Miniprotein binder designs against ribosomal RNA small subunit methyltransferase J

The binder covered a patch of bacterial ribosomal RNA small subunit methyltransferase J made up of one face of a helix and the loops beside it, where nonpolar side chains lay among polar and acidic ones. The binder had 67 residues and met this surface with two helices. Structures and changes in binding all came from a computational model that assessed predicted interfaces, and none was measured.

Target sequence: MDYYKPDIAVFCEAEQRQSEAAELALSLGLPFTVTAGGYAMLLVLTPERLELRQSGPGAPGGIAVDFASGLLRFRRLYGGGRKQPLAKAIGLKHNLCPTILDATAGLGRDSFILAALGCTVQMIERSKIIAALLQDGLDRAKQNPAINTITGRMTLVAENSIMLPPLPQQPDVIYLDPMYPHRTKSALVKKEMRLLRAVVGDDTDAPSLLEWALSQQKERVVVKRPKGAPDIDGPPPTFVIKSKNSRFDVYK

Starting binder sequence: DRREIRRLIRELRRLLRVLPILLRIAERIRRSPRHDEDKVRRLIEMIENIIEHIEEVLRKIARAARS

In the starting design, the binder's first helix placed E11 against target T35, and R14, L15 and V18 around target V34, with V18 also reaching target F32. Binder I21 and I25 lay along the target helix, while binder R17 and R28 formed salt bridges with target E15 and E23. From the second helix, K39, R42 and M46 covered target L26, G29 and F32. Each design was made from and compared with the best so far, called the reference, which was at first the starting design. Every replacement below is in the binder.

The replacements L15F and I21M together were predicted to impair binding. L15 had rested against target V34, and I21 against target Q18 and S19. Both positions stayed nonpolar, so shape may have mattered, with a broad ring replacing leucine and a flexible chain replacing isoleucine. The model could not place this design reliably, leaving its contacts unknown.

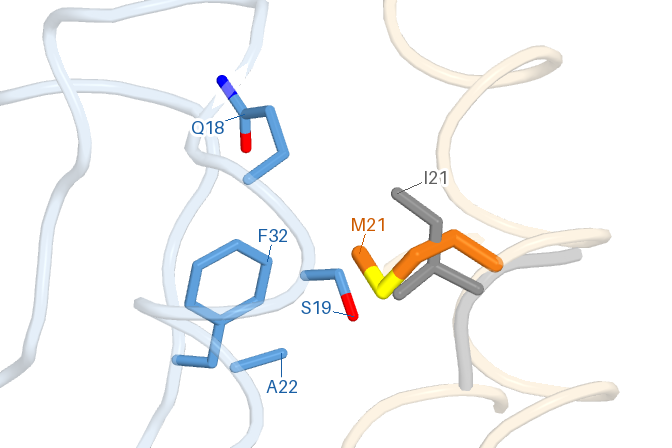
Binder I21M near target Q18, S19, A22 and F32, with the old side chain in gray, the new one in orange and target residues in blue. Only one of the repeated predictions is pictured each time, with dashes for its possible hydrogen bonds; the text follows the consensus of the predictions, so the two can differ.

With R17Q and I25T, predicted affinity decreased sharply. Glutamine lacks the charge that had paired R17 with target E15, and threonine offers less nonpolar surface than I25 had laid against target E23. Either could have loosened the first helix, but no dependable binding arrangement emerged to show it.

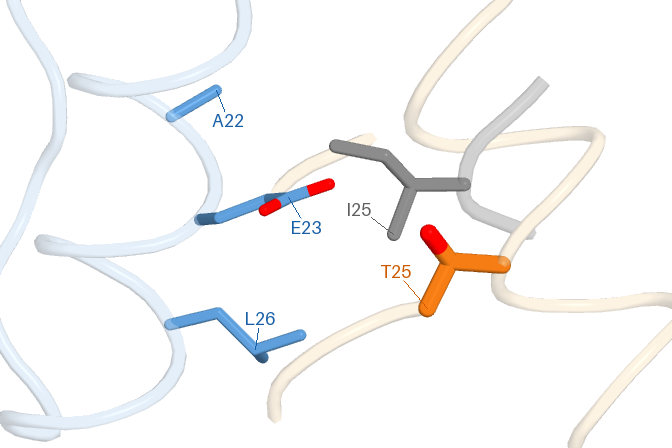
Binder I25T beside target A22, E23 and L26.

Combining I21V with H53F gave a large predicted loss. Valine shortened the side chain that had met target Q18 and S19. On the second helix, H53 had only grazed target V34 and T35, and phenylalanine put a ring unable to hydrogen bond beside that polar loop. The binder's position became uncertain, so neither explanation could be checked.

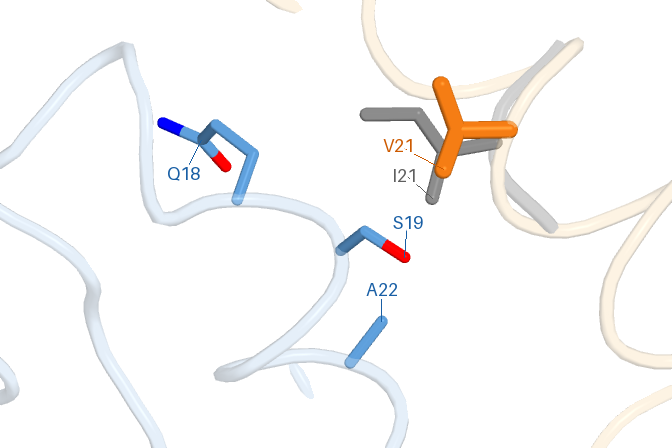
Binder I21V near target Q18, S19 and A22, with the variant overlaid on the earlier design's pose.

For V18W and M46R, predicted binding was much weaker. V18 had sat against target F32 and V34, and M46 against target L26 and F32, forming a nonpolar center to the interface. Tryptophan may have been too bulky there, and arginine would be costly to bury, although the model found no convincing complex.

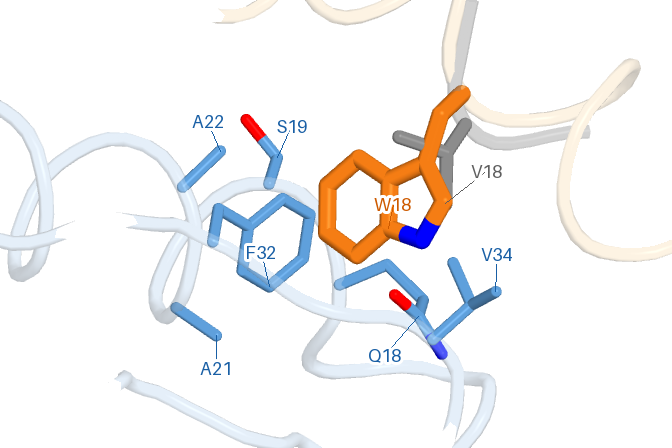
Binder V18W among target Q18, S19, A21, A22, F32 and V34, superimposed on the earlier design's pose.

The predicted effect of L15I with K39H was negative. Isoleucine moved the branch point closer to the backbone at the position facing target V34, and histidine shortened the reach of the side chain that had lain on target L26. With no trustworthy placement of the binder, the cause remained open.

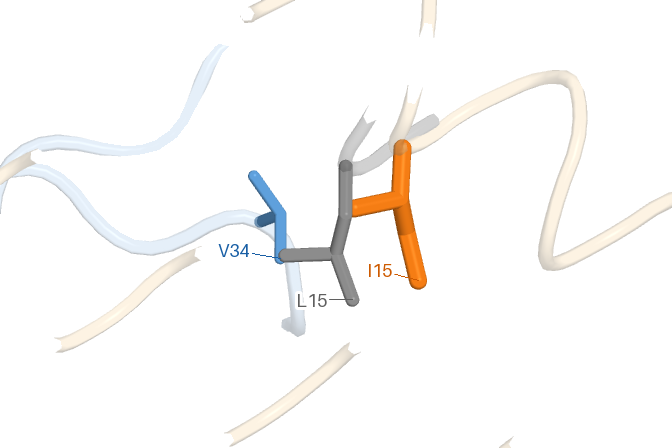
Binder L15I next to target V34.

A design carrying R28Q and R42Q had lower predicted affinity. The salt bridge from R28 to target E23 gave way to a faint contact, and Q42 only brushed target L26 and G29, whereas R42 had packed against G29. The shorter, neutral glutamines seemed to supply little in place of the arginines.

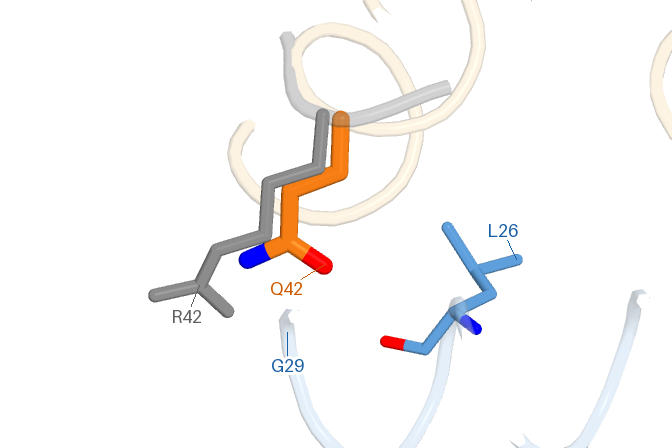
Binder R42Q near target L26 and G29.

R17E with R42I left predicted binding about the same. E17 lost the salt bridge to target E15, as expected for like charges, and held no lasting contact. I42 packed against both target L26 and G29, binder I25 gained target A22, and binder V18 lost target V34. New nonpolar packing may have offset the losses. The reference was kept.

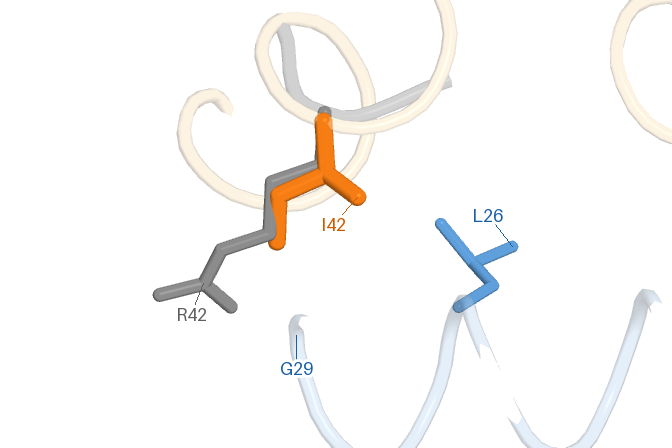
Binder R42I near target L26 and G29.

Pairing L15R with I25T was predicted to impair binding severely. A long, charged side chain now occupied the position facing nonpolar target V34, and threonine again reduced the surface available to pack on target E23. No reliable complex was obtained. Both designs containing I25T had fared badly, though each carried another replacement.

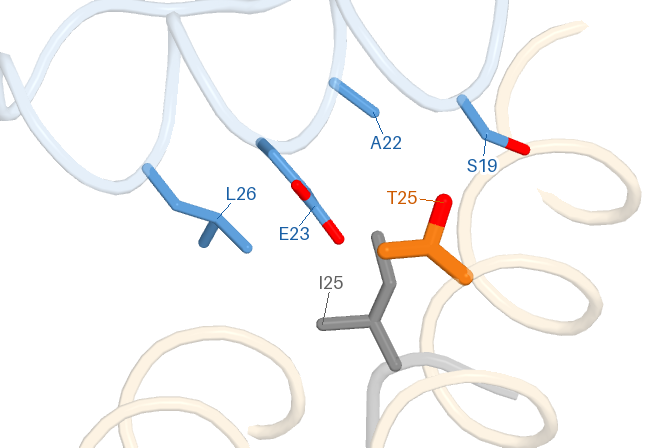
Binder I25T with target S19, A22, E23 and L26.

Predicted affinity decreased with L22F and M46F. Binder L22 had made only glancing contact with target A22, while M46 had fitted against target L26 and F32. Rigid rings might suit this space less well than leucine and a pliable methionine, but the modelled placement was too uncertain to tell.

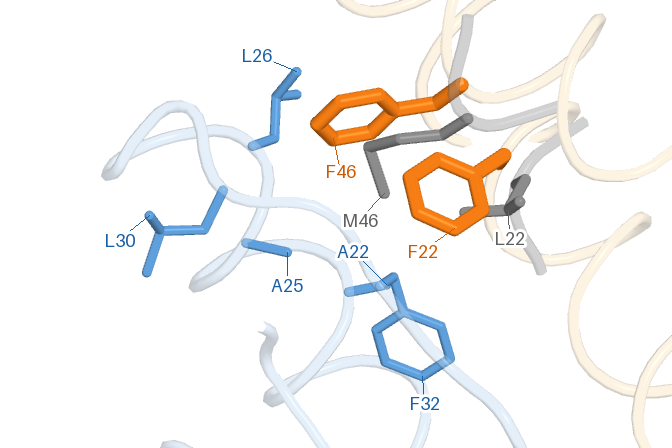
Binder M46F and L22F facing target A22, A25, L26, L30 and F32.

V18I and R28Y produced a steep predicted loss. Isoleucine added a carbon where valine had met target F32 and V34, and tyrosine removed the charge that had paired with target E23. Crowding and the loss of that pairing were both plausible causes, with no well-defined complex to distinguish them.

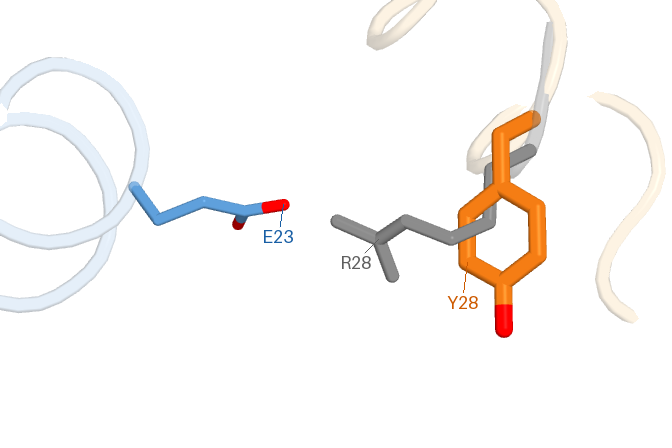
Binder R28Y near target E23, with the variant laid over the earlier design's pose.

With L43I and H53E, predicted binding was much stronger. I43, like the leucine before it, hardly reached target L26. Where H53 had skimmed the loop, E53 packed against target T33 and T35 and hydrogen bonded to both, as well as to the backbone of target V34 and T35. A carboxylate can accept bonds from threonine hydroxyls and backbone amides, which suggested a good match to this loop, although neither replacement was tested alone. Binder R42 gained packing on target L26 and binder M46 on target A22, while binder I21 and K39 lost packing on target Q18 and L26, respectively. This design became the reference.

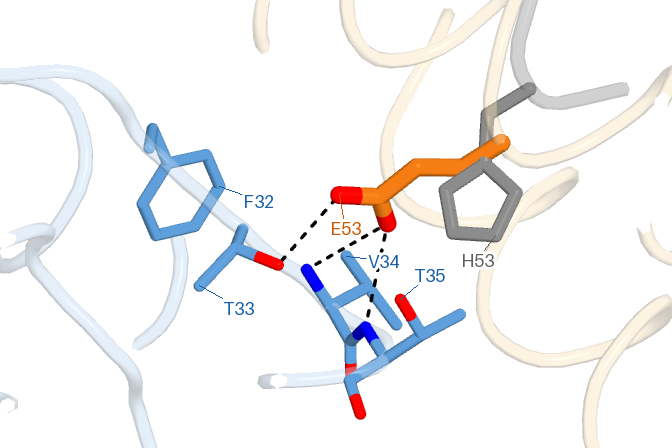
Binder H53E beside target F32, T33, V34 and T35.

Adding R13A and L15G gave a predicted gain. Position 13 had no persistent target contact before or after, and glycine gave up most of the contact that L15 had made with target V34. Neighboring binder R14, however, now packed against target F11 and V34 and bonded to the V34 backbone, while E53 lost a hydrogen bond to target T35. Removing the leucine side chain may have let the helix settle differently, consistent with the earlier losses for phenylalanine, isoleucine and arginine there, but the two replacements were not separated. Both were carried into the new reference.

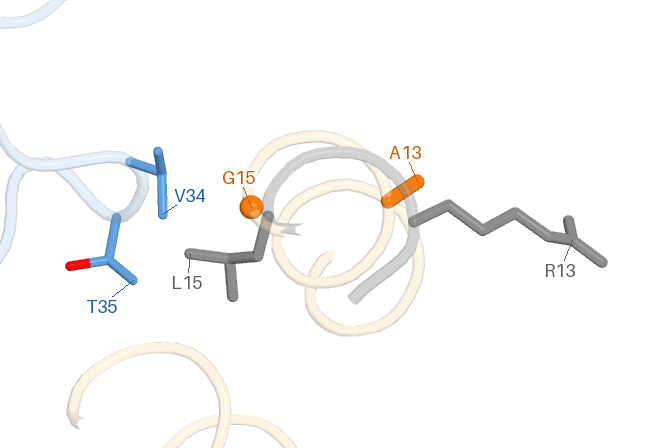
Binder L15G and R13A, shown with target V34 and T35.

E11Q and K39R made no appreciable difference to predicted affinity. Q11 kept the packing against target T35 and added a hydrogen bond to its backbone. R39, like the lysine, stayed at the fringe, just reaching target E23 and L26, and binder R42 lost its bond to the target L26 backbone. One bond may have balanced the other, and the reference stood.

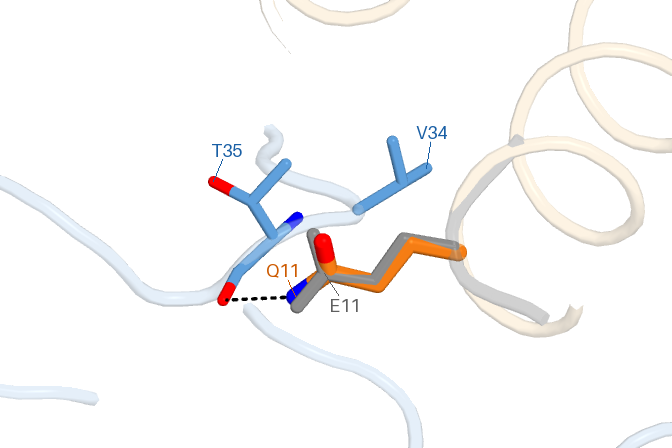
Binder E11Q next to target V34 and T35.

The predicted effect of R14D with R28K was negative. The short aspartate still touched target V34 but lost the arginine's backbone hydrogen bond and its packing on target F11. K28 kept the positive charge yet failed to hold the salt bridge with target E23, suggesting that arginine's reach mattered as well. Binder V18 also lost contact with target V34, and binder I50 with target T33.

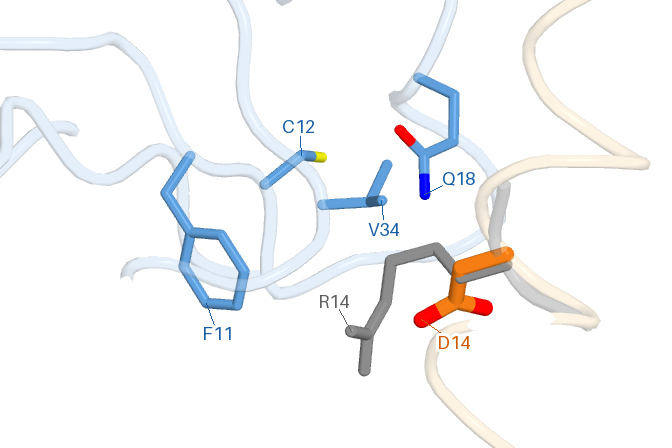
Binder R14D among target F11, C12, Q18 and V34.

Predicted affinity fell steeply with E11A and E53M. Alanine retained only a trace of the contact with target T35. M53 packed against target T33 and V34 but made none of the glutamate's hydrogen bonds. Binder N49 also lost its bond to the target F32 backbone, and binder I50 its packing on target T33. Together with the histidine and phenylalanine designs, this suggested that the loop favored a strong hydrogen bond acceptor at position 53 over nonpolar bulk.

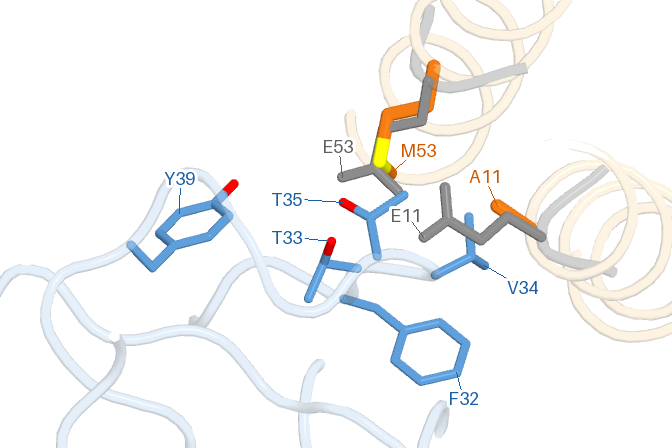
Binder E53M and E11A near target F32, T33, V34, T35 and Y39.

V18L combined with I25V was predicted to impair binding greatly. V18 had touched target Q18, F32 and V34, but the larger leucine kept only F32. Binder V25 packed against target S19 instead of E23. On the second helix, R42 lost its bond to the target L26 backbone and I50 lost target F32, hinting at a shift across the interface.

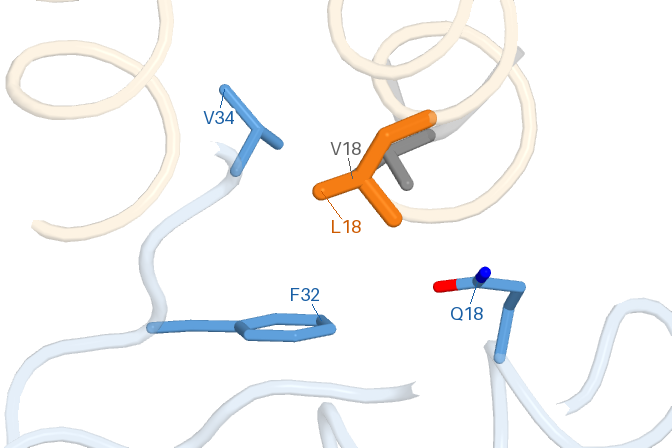
Binder V18L among target Q18, F32 and V34.

When V18L was paired with I43V, predicted binding was weaker. L18 again reached only target F32. V43 packed against target L26 more than isoleucine had, but binder M46 lost target A25, and binder I50 lost target F32 and T33. Every design that enlarged position 18 had lost predicted affinity, suggesting a space sized for valine.

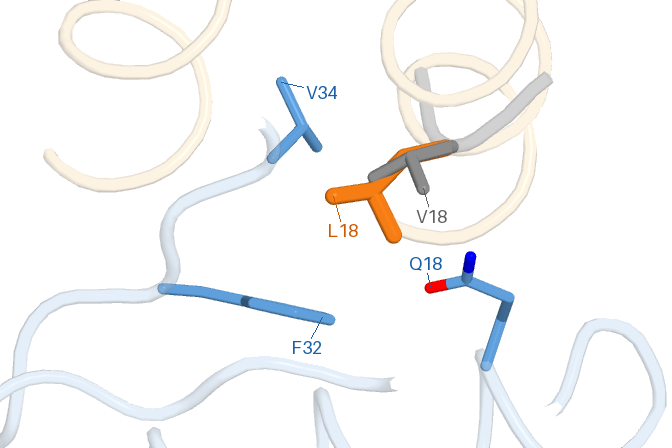
Binder V18L, from the design with I43V, beside target Q18, F32 and V34.

The best design overall carried R13A, L15G, L43I and H53E. Its predicted binding was much stronger than that of the starting design, and its interface was modelled with confidence.

Final binder sequence: DRREIRRLIRELARGLRVLPILLRIAERIRRSPRHDEDKVRRIIEMIENIIEEIEEVLRKIARAARS

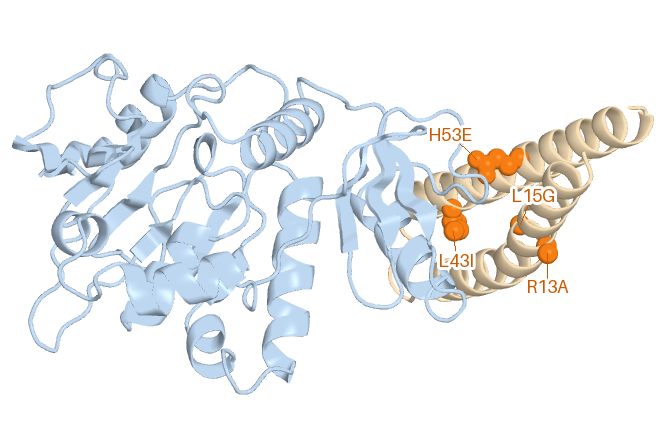
The whole final complex, with the target in pale blue, the binder in pale orange and side chains that differ from the start as orange spheres.

For this target, the predictions favored a closely fitted nonpolar center with polar contacts around it. Binder V18, M46 and I50 enclosed target F32 and its neighbors, and binder I21 and I25 lay along the target helix. The target loop from F32 to T35 was best served by glutamate at binder position 53, with binder R14 and N49 bonding to its backbone and binder E11 resting on T35. Binder R28 paired with target E23, binder R42 bonded to the target L26 backbone, and binder R17 paired with target E15, though R17E and R42I were tolerated together.

Because replacements always came in pairs, preferences at single positions remained inferences. The predictions favored keeping position 15 small and avoiding anything larger than valine at 18, smaller side chains at 21 and 25, a ring or a charge at 46, the loss of arginine at 14 or 28, and a nonpolar side chain at 53.